The binder covered a lysine-rich patch of helices and loops, with a tryptophan among them, on a Bacillales mannosyl-glycoprotein endo-beta-N-acetylglucosamidase-like domain-containing protein. All structures and binding changes here were computed, not measured.

Target: MSKYNQAAIRAVELIHQNINNSPGRAWEIATAELFGEGTWGAKKGCPKNAFLGLCEEGYVKGVSTGIYNSRKNLKNKGYVIKALSIVQKQPDLLDDKKKLWNQVTEGNRMSHNYQLNVLEALWKSNYIQI

Starting 86-residue minibinder: SVDEEVRRAARRARSSRDSAEELLRAAREVVSALFREGDLDGDEDNELVRLGNFVDRNARDVRLLKEGIRRLVRFYARVEERRAAE

Modelled complex:
């Protein structure tokens, strides 16, 4: 389980504990706790944009749909939303991220960078809602 | 005169120190902005982390140079005070 799995879970818990924590703020607190404040690992975009994308679409329990991220950051949101649709039909793919990522990208040469770990953490923690 | 040349050099040393701090701040802001709005794919995201770490690693050298310049400025001020007292 990566630190980005842990960050996703922690961020949701922070939102549940304090309604004034936006998803972006919660993610920043969670990654600062796990990676250290000011580190670039804490600021990494791919997992953050995946997390915010799930939140924007209402797929996270206790988090209202909304605009939480720049409208320029759509790639990773798209990847994780597609991954969610696949996992709904084949949940076992969360345990084979290479195979899942290949289906998400339809074989295109794009590297996985923790987007699926965010989804995995939230799915297995029962924080995903459809 | 010699005193004017030394004062001019001291001003240049202080300005260079401030410029180095501004450059570091600007570099960090570029890295931050790209994470916020760059819509990076996985390879780009990893490369930006490496570039950000490169910037931070070199911040130590900038900090050491800043301290050296500060010490030179302080030394010059002490020399000026002594000469004025003569």
């Amino acid at each position: 389980m990566s630190k980005y799995n842990q960050a996703a879970i922690r961020a949701v818990e922070l939102i549940h504990q304090n309604i004034n924590n936006s998803p972006g703020r919660a993610w920043e607190i969670a990654t600062a706790e796990l990676f250290g404040e000011g580190t670039w690992g804490a600021k990494k975009g791919c997992p953050k944009n995946a997390f915010l994308g799930l939140c924007e679409e209402g797929y996270v329990k206790g988090v209202s749909t909304g605009i939480y991220n720049s409208r320029k950051n759509l790639k990773n949101k798209g990847y994780v939303i597609k991954a969610l649709s696949i996992v709904q039909k084949q949940p076992d793919l969360l345990d084979d991220k290479k195979k899942l990522w290949n289906q998400v990208t339809e074989g295109n040469r794009m590297s996985h960078n923790y987007q699926l770990n965010v989804l995995e953490a939230l799915w297995k923690s029962n924080y995903i809602q459809i | 005169s010699v005193d004017e040349e030394v004062r001019r050099a001291a001003r240049r040393a202080r300005s260079s120190r401030d410029s180095a701090e501004e450059l570091l701040r600007a570099a960090r802001e570029v890295v931050s902005a790209l994470f916020r709005e760059g819509d990076l794919d996985g390879d780009e995201d990893n490369e930006l982390v490496r570039l950000g770490n490169f910037v931070d690693r070199n911040a130590r050298d900038v900090r050491l140079l800043k301290e050296g310049i500060r010490r030179l400025v302080r030394f010059y001020a002490r020399v000026e005070e002594r000469r004025a007292a003569e």

The binder's second and third helices met target Trp40 and its neighbours, while the loop between them reached target Lys72 to Asn76 and Asn113. Each mutant was compared with the parent sequence, the best design up to that point.

## Mutant 1

In the model, p.Ser32Pro + p.Glu37Arg rendered the binder about as sticky as before, and was not kept. Binder Pro32 packed against target Trp40, which serine had only grazed, while Arg37 gave up the salt bridge to target Lys72. Gains, including a bridge from binder Glu86 to target Lys75, may have offset losses.

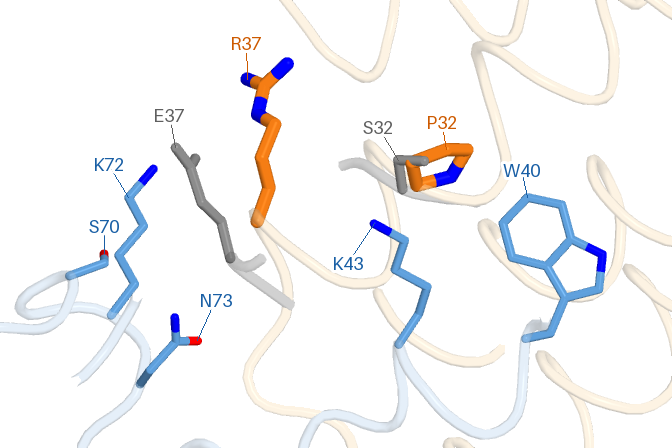
The p.Ser32Pro + p.Glu37Arg sites, with old side chains gray, new ones orange, and target residues including Trp40 and Lys72 blue. Here and below, any dashes link polar atoms that lie close in one sampled model; the text counts only contacts that most of the models share.

## Mutant 2

For p.Phe35Met + p.Gly38Ala, predicted affinity was lower. Methionine kept phenylalanine's packing against target Trp40 and Lys43 but lost Lys44, and alanine, like glycine, merely brushed target Asn73. Binder Glu37 also traded its salt bridge for a hydrogen bond to target Ser70; either loss could have mattered.

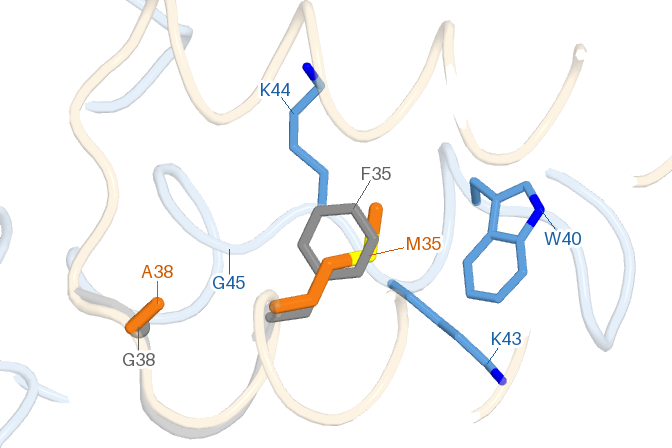
The p.Phe35Met + p.Gly38Ala sites with target Trp40, Lys43 and Lys44.

## Mutant 3

Judged against the parent sequence, p.Phe35Leu + p.Arg36Lys conferred essentially no change in predicted binding, and was dropped. Lysine preserved the backbone hydrogen bond to target Asn73. Leucine, like methionine, reached target Trp40 and Lys43 but not Lys44, suggesting that losing this contact need not be costly.

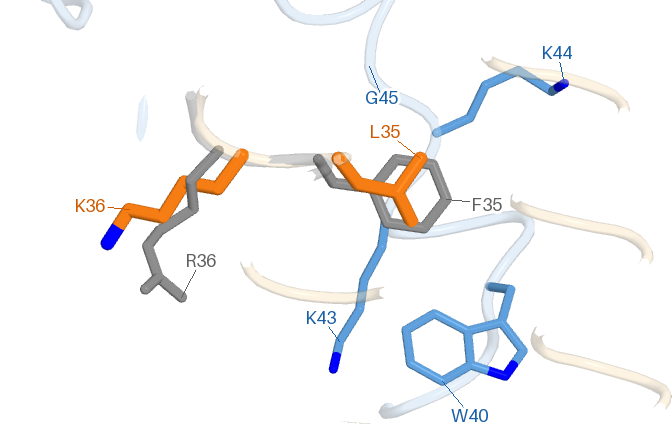
The p.Phe35Leu + p.Arg36Lys sites with target Trp40, Lys43 and Lys44.

## Mutant 4

The p.Asp45Leu + p.Gly52Phe mutant was a weaker predicted binder. In the binder's third helix, Asp45 had hydrogen-bonded to the backbone of target Gly45 and Cys46, and the Gly52 backbone to target Trp40. The pose changed, and neither replacement held a steady contact, perhaps because leucine's side chain cannot hydrogen-bond and phenylalanine needs room.

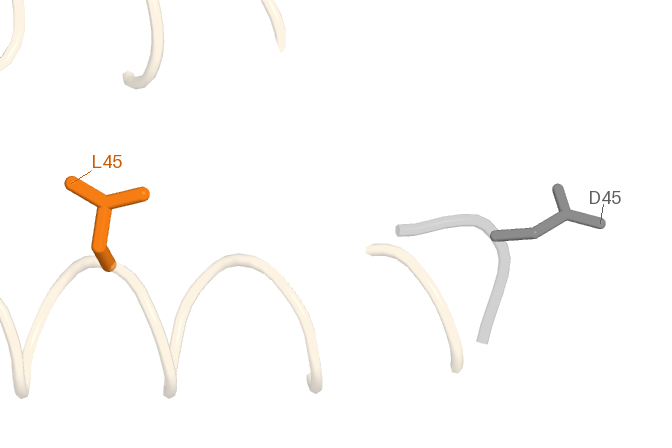
The p.Asp45Leu site, with the old binder laid onto the new pose and no target residue near enough to draw.

## Mutant 5

By prediction, p.Asp43Glu + p.Asp45Gln left the binder holding far less tightly. No reliable pose emerged. Binder Asp43 had hydrogen-bonded to target Ser111, and lengthening both aspartates may have pushed their polar groups out of register.

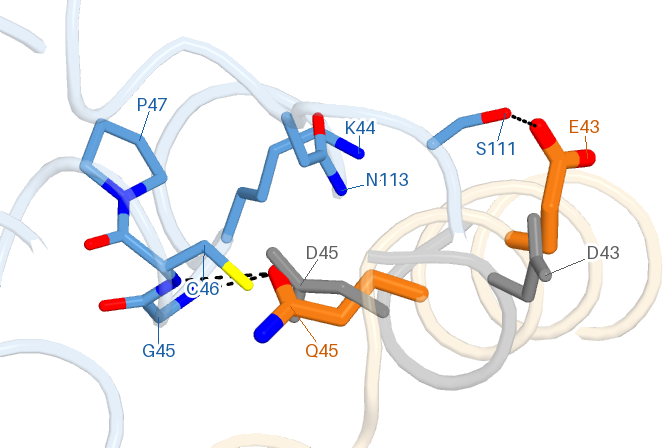
The p.Asp43Glu + p.Asp45Gln sites with target Gly45, Cys46 and Ser111.

## Mutant 6

For this binder, p.Asp45Asn + p.Gly52Tyr greatly hindered predicted binding. Its placement became uncertain. Asparagine kept aspartate's size but lacked the charge that suits the target's backbone NH groups, and tyrosine may have crowded target Trp40.

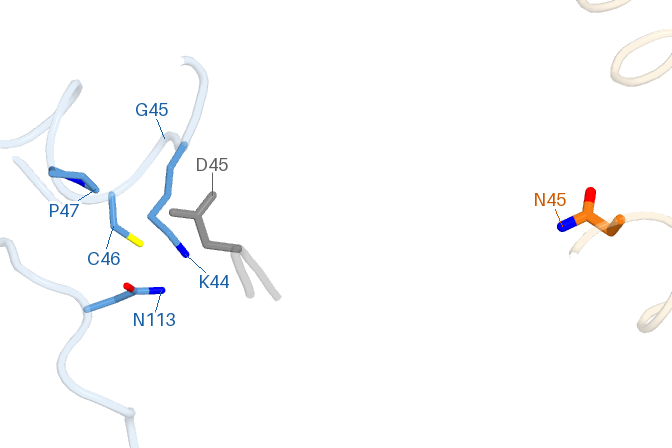
The p.Asp45Asn site, laid onto the earlier pose, with target Gly45 and Cys46.

## Mutant 7

As modelled, p.Glu37Lys + p.Asp43His rendered the binder less sticky. Lysine forfeited the salt bridge to target Lys72, and histidine rested against target Ser111 without aspartate's hydrogen bond. Since mutant 1 had tolerated charge reversal at binder position 37, histidine was a plausible, though unproven, cause.

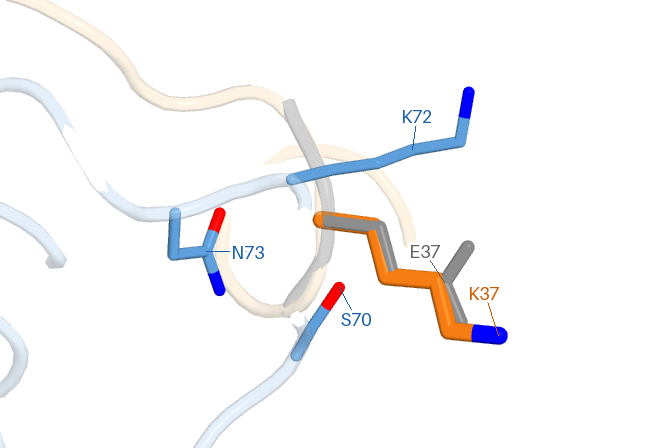
The p.Glu37Lys site with target Ser70, Lys72 and Asn73.

## Mutant 8

With p.Phe35Asp + p.Asp45Glu, computed affinity was far lower. The binder could not be placed reliably. A charge replaced the ring that had packed against target Trp40, while glutamate, though still acidic, may have been too long to meet the target backbone.

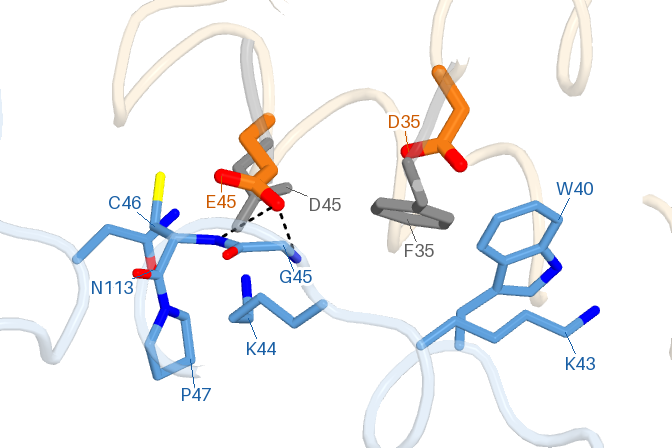
The p.Phe35Asp + p.Asp45Glu sites with target Trp40, Lys44, Gly45 and Cys46.

## Mutant 9

Judged against the parent sequence, p.Arg36Asp + p.Asn53Asp conferred improved predicted binding. Binder Asp36, in the second helix, kept the backbone bond to target Asn73 and added salt bridges to target Lys43 and Lys48. Binder position 53 still only grazed target Trp40, so placing an acid near the lysines seemed the likelier explanation. Both edits entered the parent sequence.

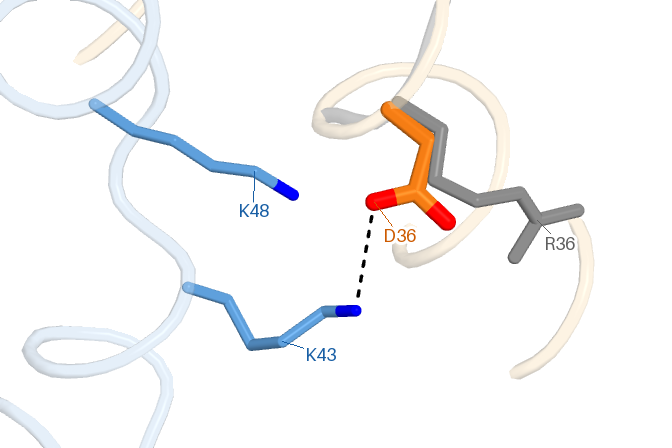
The p.Arg36Asp site with target Lys43 and Lys48.

## Mutant 10

The p.Glu44Pro + p.Asp45Leu mutant was a far weaker predicted binder than the new parent sequence. It yielded no trustworthy pose. Binder Glu44 had scarcely touched target Lys75, but proline may have disturbed the third helix, while leucine removed the carboxylate that bonded to the target backbone.

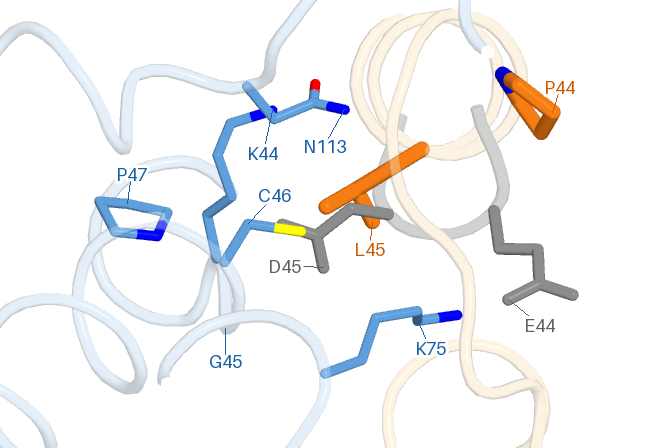
The p.Glu44Pro + p.Asp45Leu sites with target Gly45, Cys46 and Lys75.

## Mutant 11

By computation, p.Asp43His + p.Asp45His left the binder holding much less tightly. Its position was unresolved. The bulkier rings probably could not reproduce the aspartates' hydrogen bonds to target Ser111, Gly45 and Cys46.

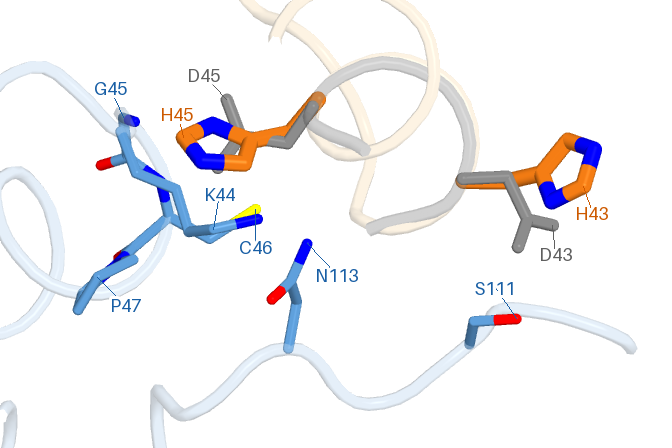
The p.Asp43His + p.Asp45His sites, laid onto the earlier pose, with target Gly45, Cys46 and Ser111.

## Mutant 12

Together, p.Phe35Val + p.Asp43Asn severely hindered predicted binding. No dependable complex emerged. Valine, short and less comfortable in helices, may have failed to reach target Trp40, and asparagine removed the charge beside target Ser111.

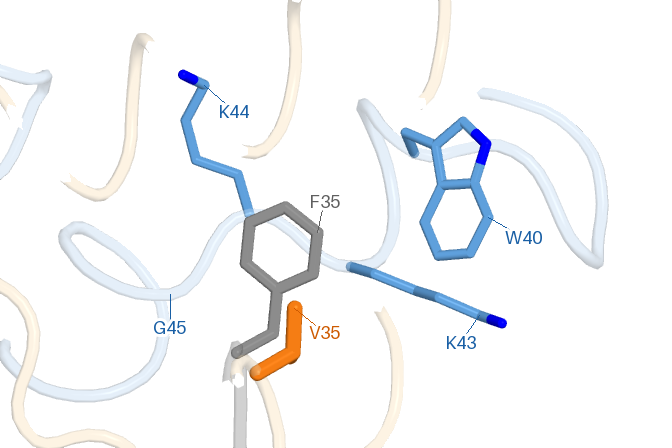
The p.Phe35Val site with target Trp40, Lys43 and Lys44.

## Mutant 13

In the model, p.Phe35Leu + p.Asp36Glu rendered the binder less sticky. Leucine again missed target Lys44. Glutamate lost the salt bridges to target Lys43 and Lys48 and approached the like-charged target Glu28. Because mutant 3 had tolerated leucine, the longer acid was the likelier cause.

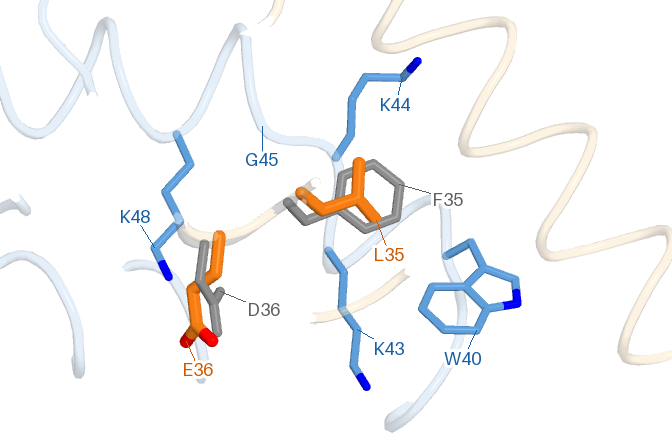
The p.Phe35Leu + p.Asp36Glu sites with target Trp40, Lys43 and Lys48.

## Mutant 14

For p.Glu37Ala + p.Gly42Asn, predicted affinity was lower. In the binder's loop, asparagine exchanged glycine's backbone bond to target Asn113 for packing against target Met110 and Asn113 and hydrogen bonds to target Ser111 and Gln115. These apparently could not repay the salt bridges lost from binder positions 37 and 36 to target Lys72 and Lys48, respectively.

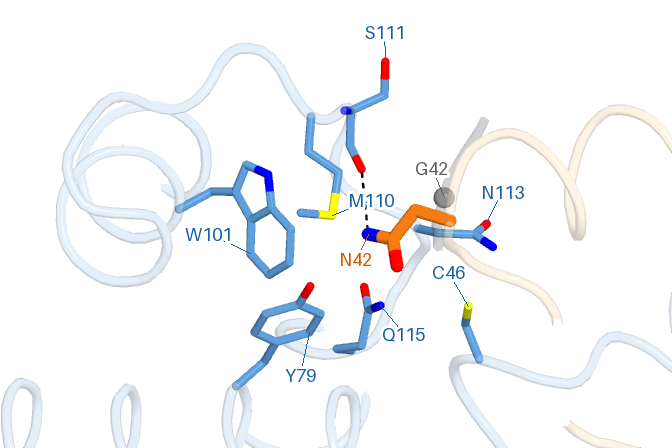
The p.Gly42Asn site with target Met110, Ser111, Asn113 and Gln115.

## Mutant 15

Against the parent sequence, p.Leu40Pro + p.Gly42Tyr conferred sharply diminished predicted binding. The pose became uncertain. The original loop residues had bonded through their backbones to target Asn76 and Asn113; rigid proline and bulky tyrosine may have prevented the necessary loop shape.

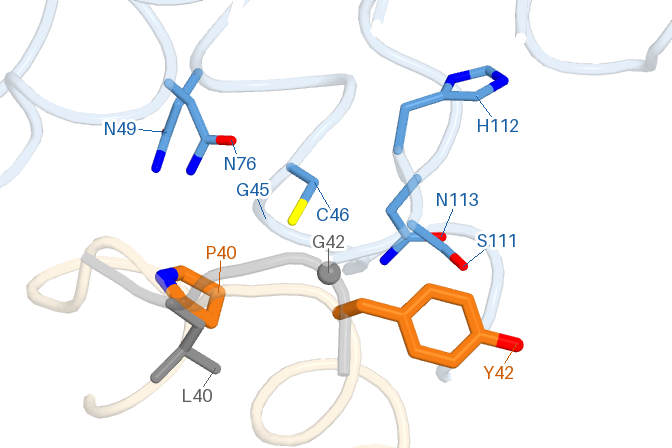
The p.Leu40Pro + p.Gly42Tyr sites with target Asn76 and Asn113.

## Mutant 16

The p.Asp41Leu + p.Asp53Glu mutant was a far stronger predicted binder. Binder Asp41, in the loop, had only skimmed target Cys46, whereas leucine packed against target Lys75 and Met110, whose long side chains offer nonpolar surface. Binder Val49 also gained packing against target Lys44, and binder Glu86 a salt bridge to target Lys75. Binder position 53 still hardly touched target Trp40, so leucine probably mattered more, although it was never tested alone. Both edits were carried forward.

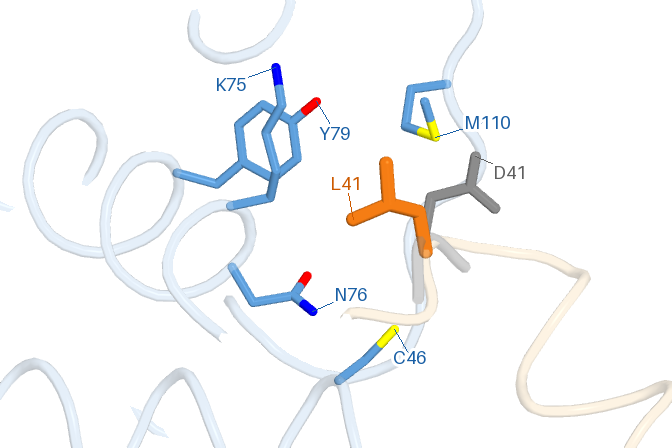
The p.Asp41Leu site with target Cys46, Lys75 and Met110.

## Mutant 17

By prediction, p.Asp39Glu + p.Leu40His left the binder holding far less tightly. No reliable placement remained. Binder Asp39 had nestled against target Lys72, Asn73 and Lys75 and hydrogen-bonded to the backbone of target Leu74 and Lys75. Glutamate may have overshot that site, or histidine may have upset the neighbouring backbone bond to target Asn76.

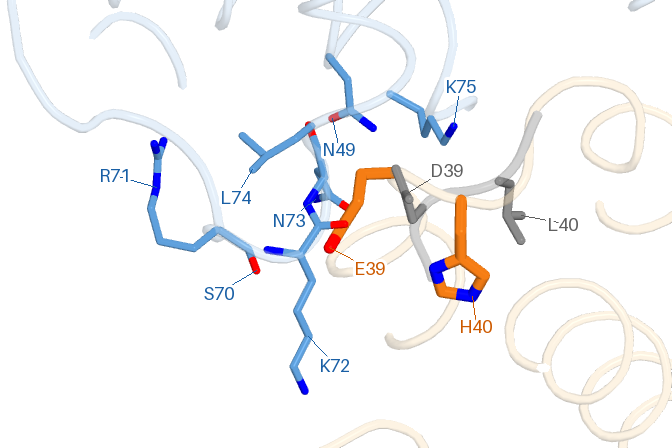
The p.Asp39Glu + p.Leu40His sites, laid onto the earlier pose, with target Lys72 to Lys75.

## What the target wants

The best design was mutant 16, which differed from the start by p.Arg36Asp + p.Asp41Leu + p.Asn53Glu. It was predicted to bind far better, with a confidently modelled interface.

Final sequence: SVDEEVRRAARRARSSRDSAEELLRAAREVVSALFDEGDLLGDEDNELVRLGEFVDRNARDVRLLKEGIRRLVRFYARVEERRAAE

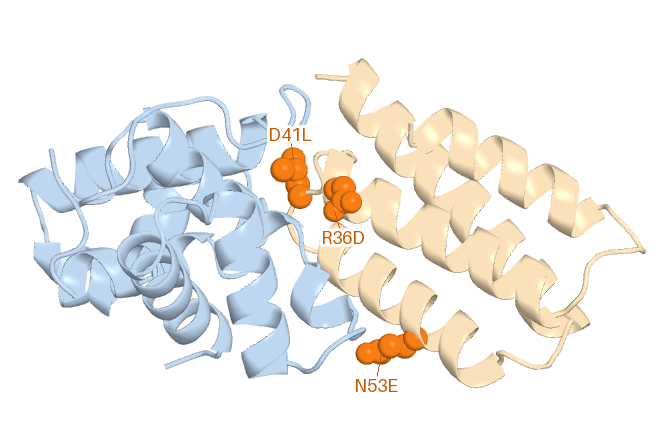
The final complex, with the target pale blue, the binder pale orange, and side chains differing from the start as orange spheres.

The predictions favored short acids on the binder: Asp39 and Asp45 against the target backbone, Asp43 at target Ser111, and Asp36 near target Lys48. Binder Glu37 supplied a salt bridge to target Lys72. They also favored sizeable nonpolar side chains, with phenylalanine or perhaps leucine at binder position 35 against target Trp40, and leucine at 41 against target Lys75 and Met110. Binder Arg28, Val31, Val49 and Asp56 also met target Trp40, but were never varied.

The predictions disfavored lengthening those short acids, replacing binder Asp45, putting a small or charged residue at binder position 35, and altering binder Leu40, Gly42 or Gly52, whose backbones bonded to the target. Because the edits came in pairs, each single-position preference remained an inference.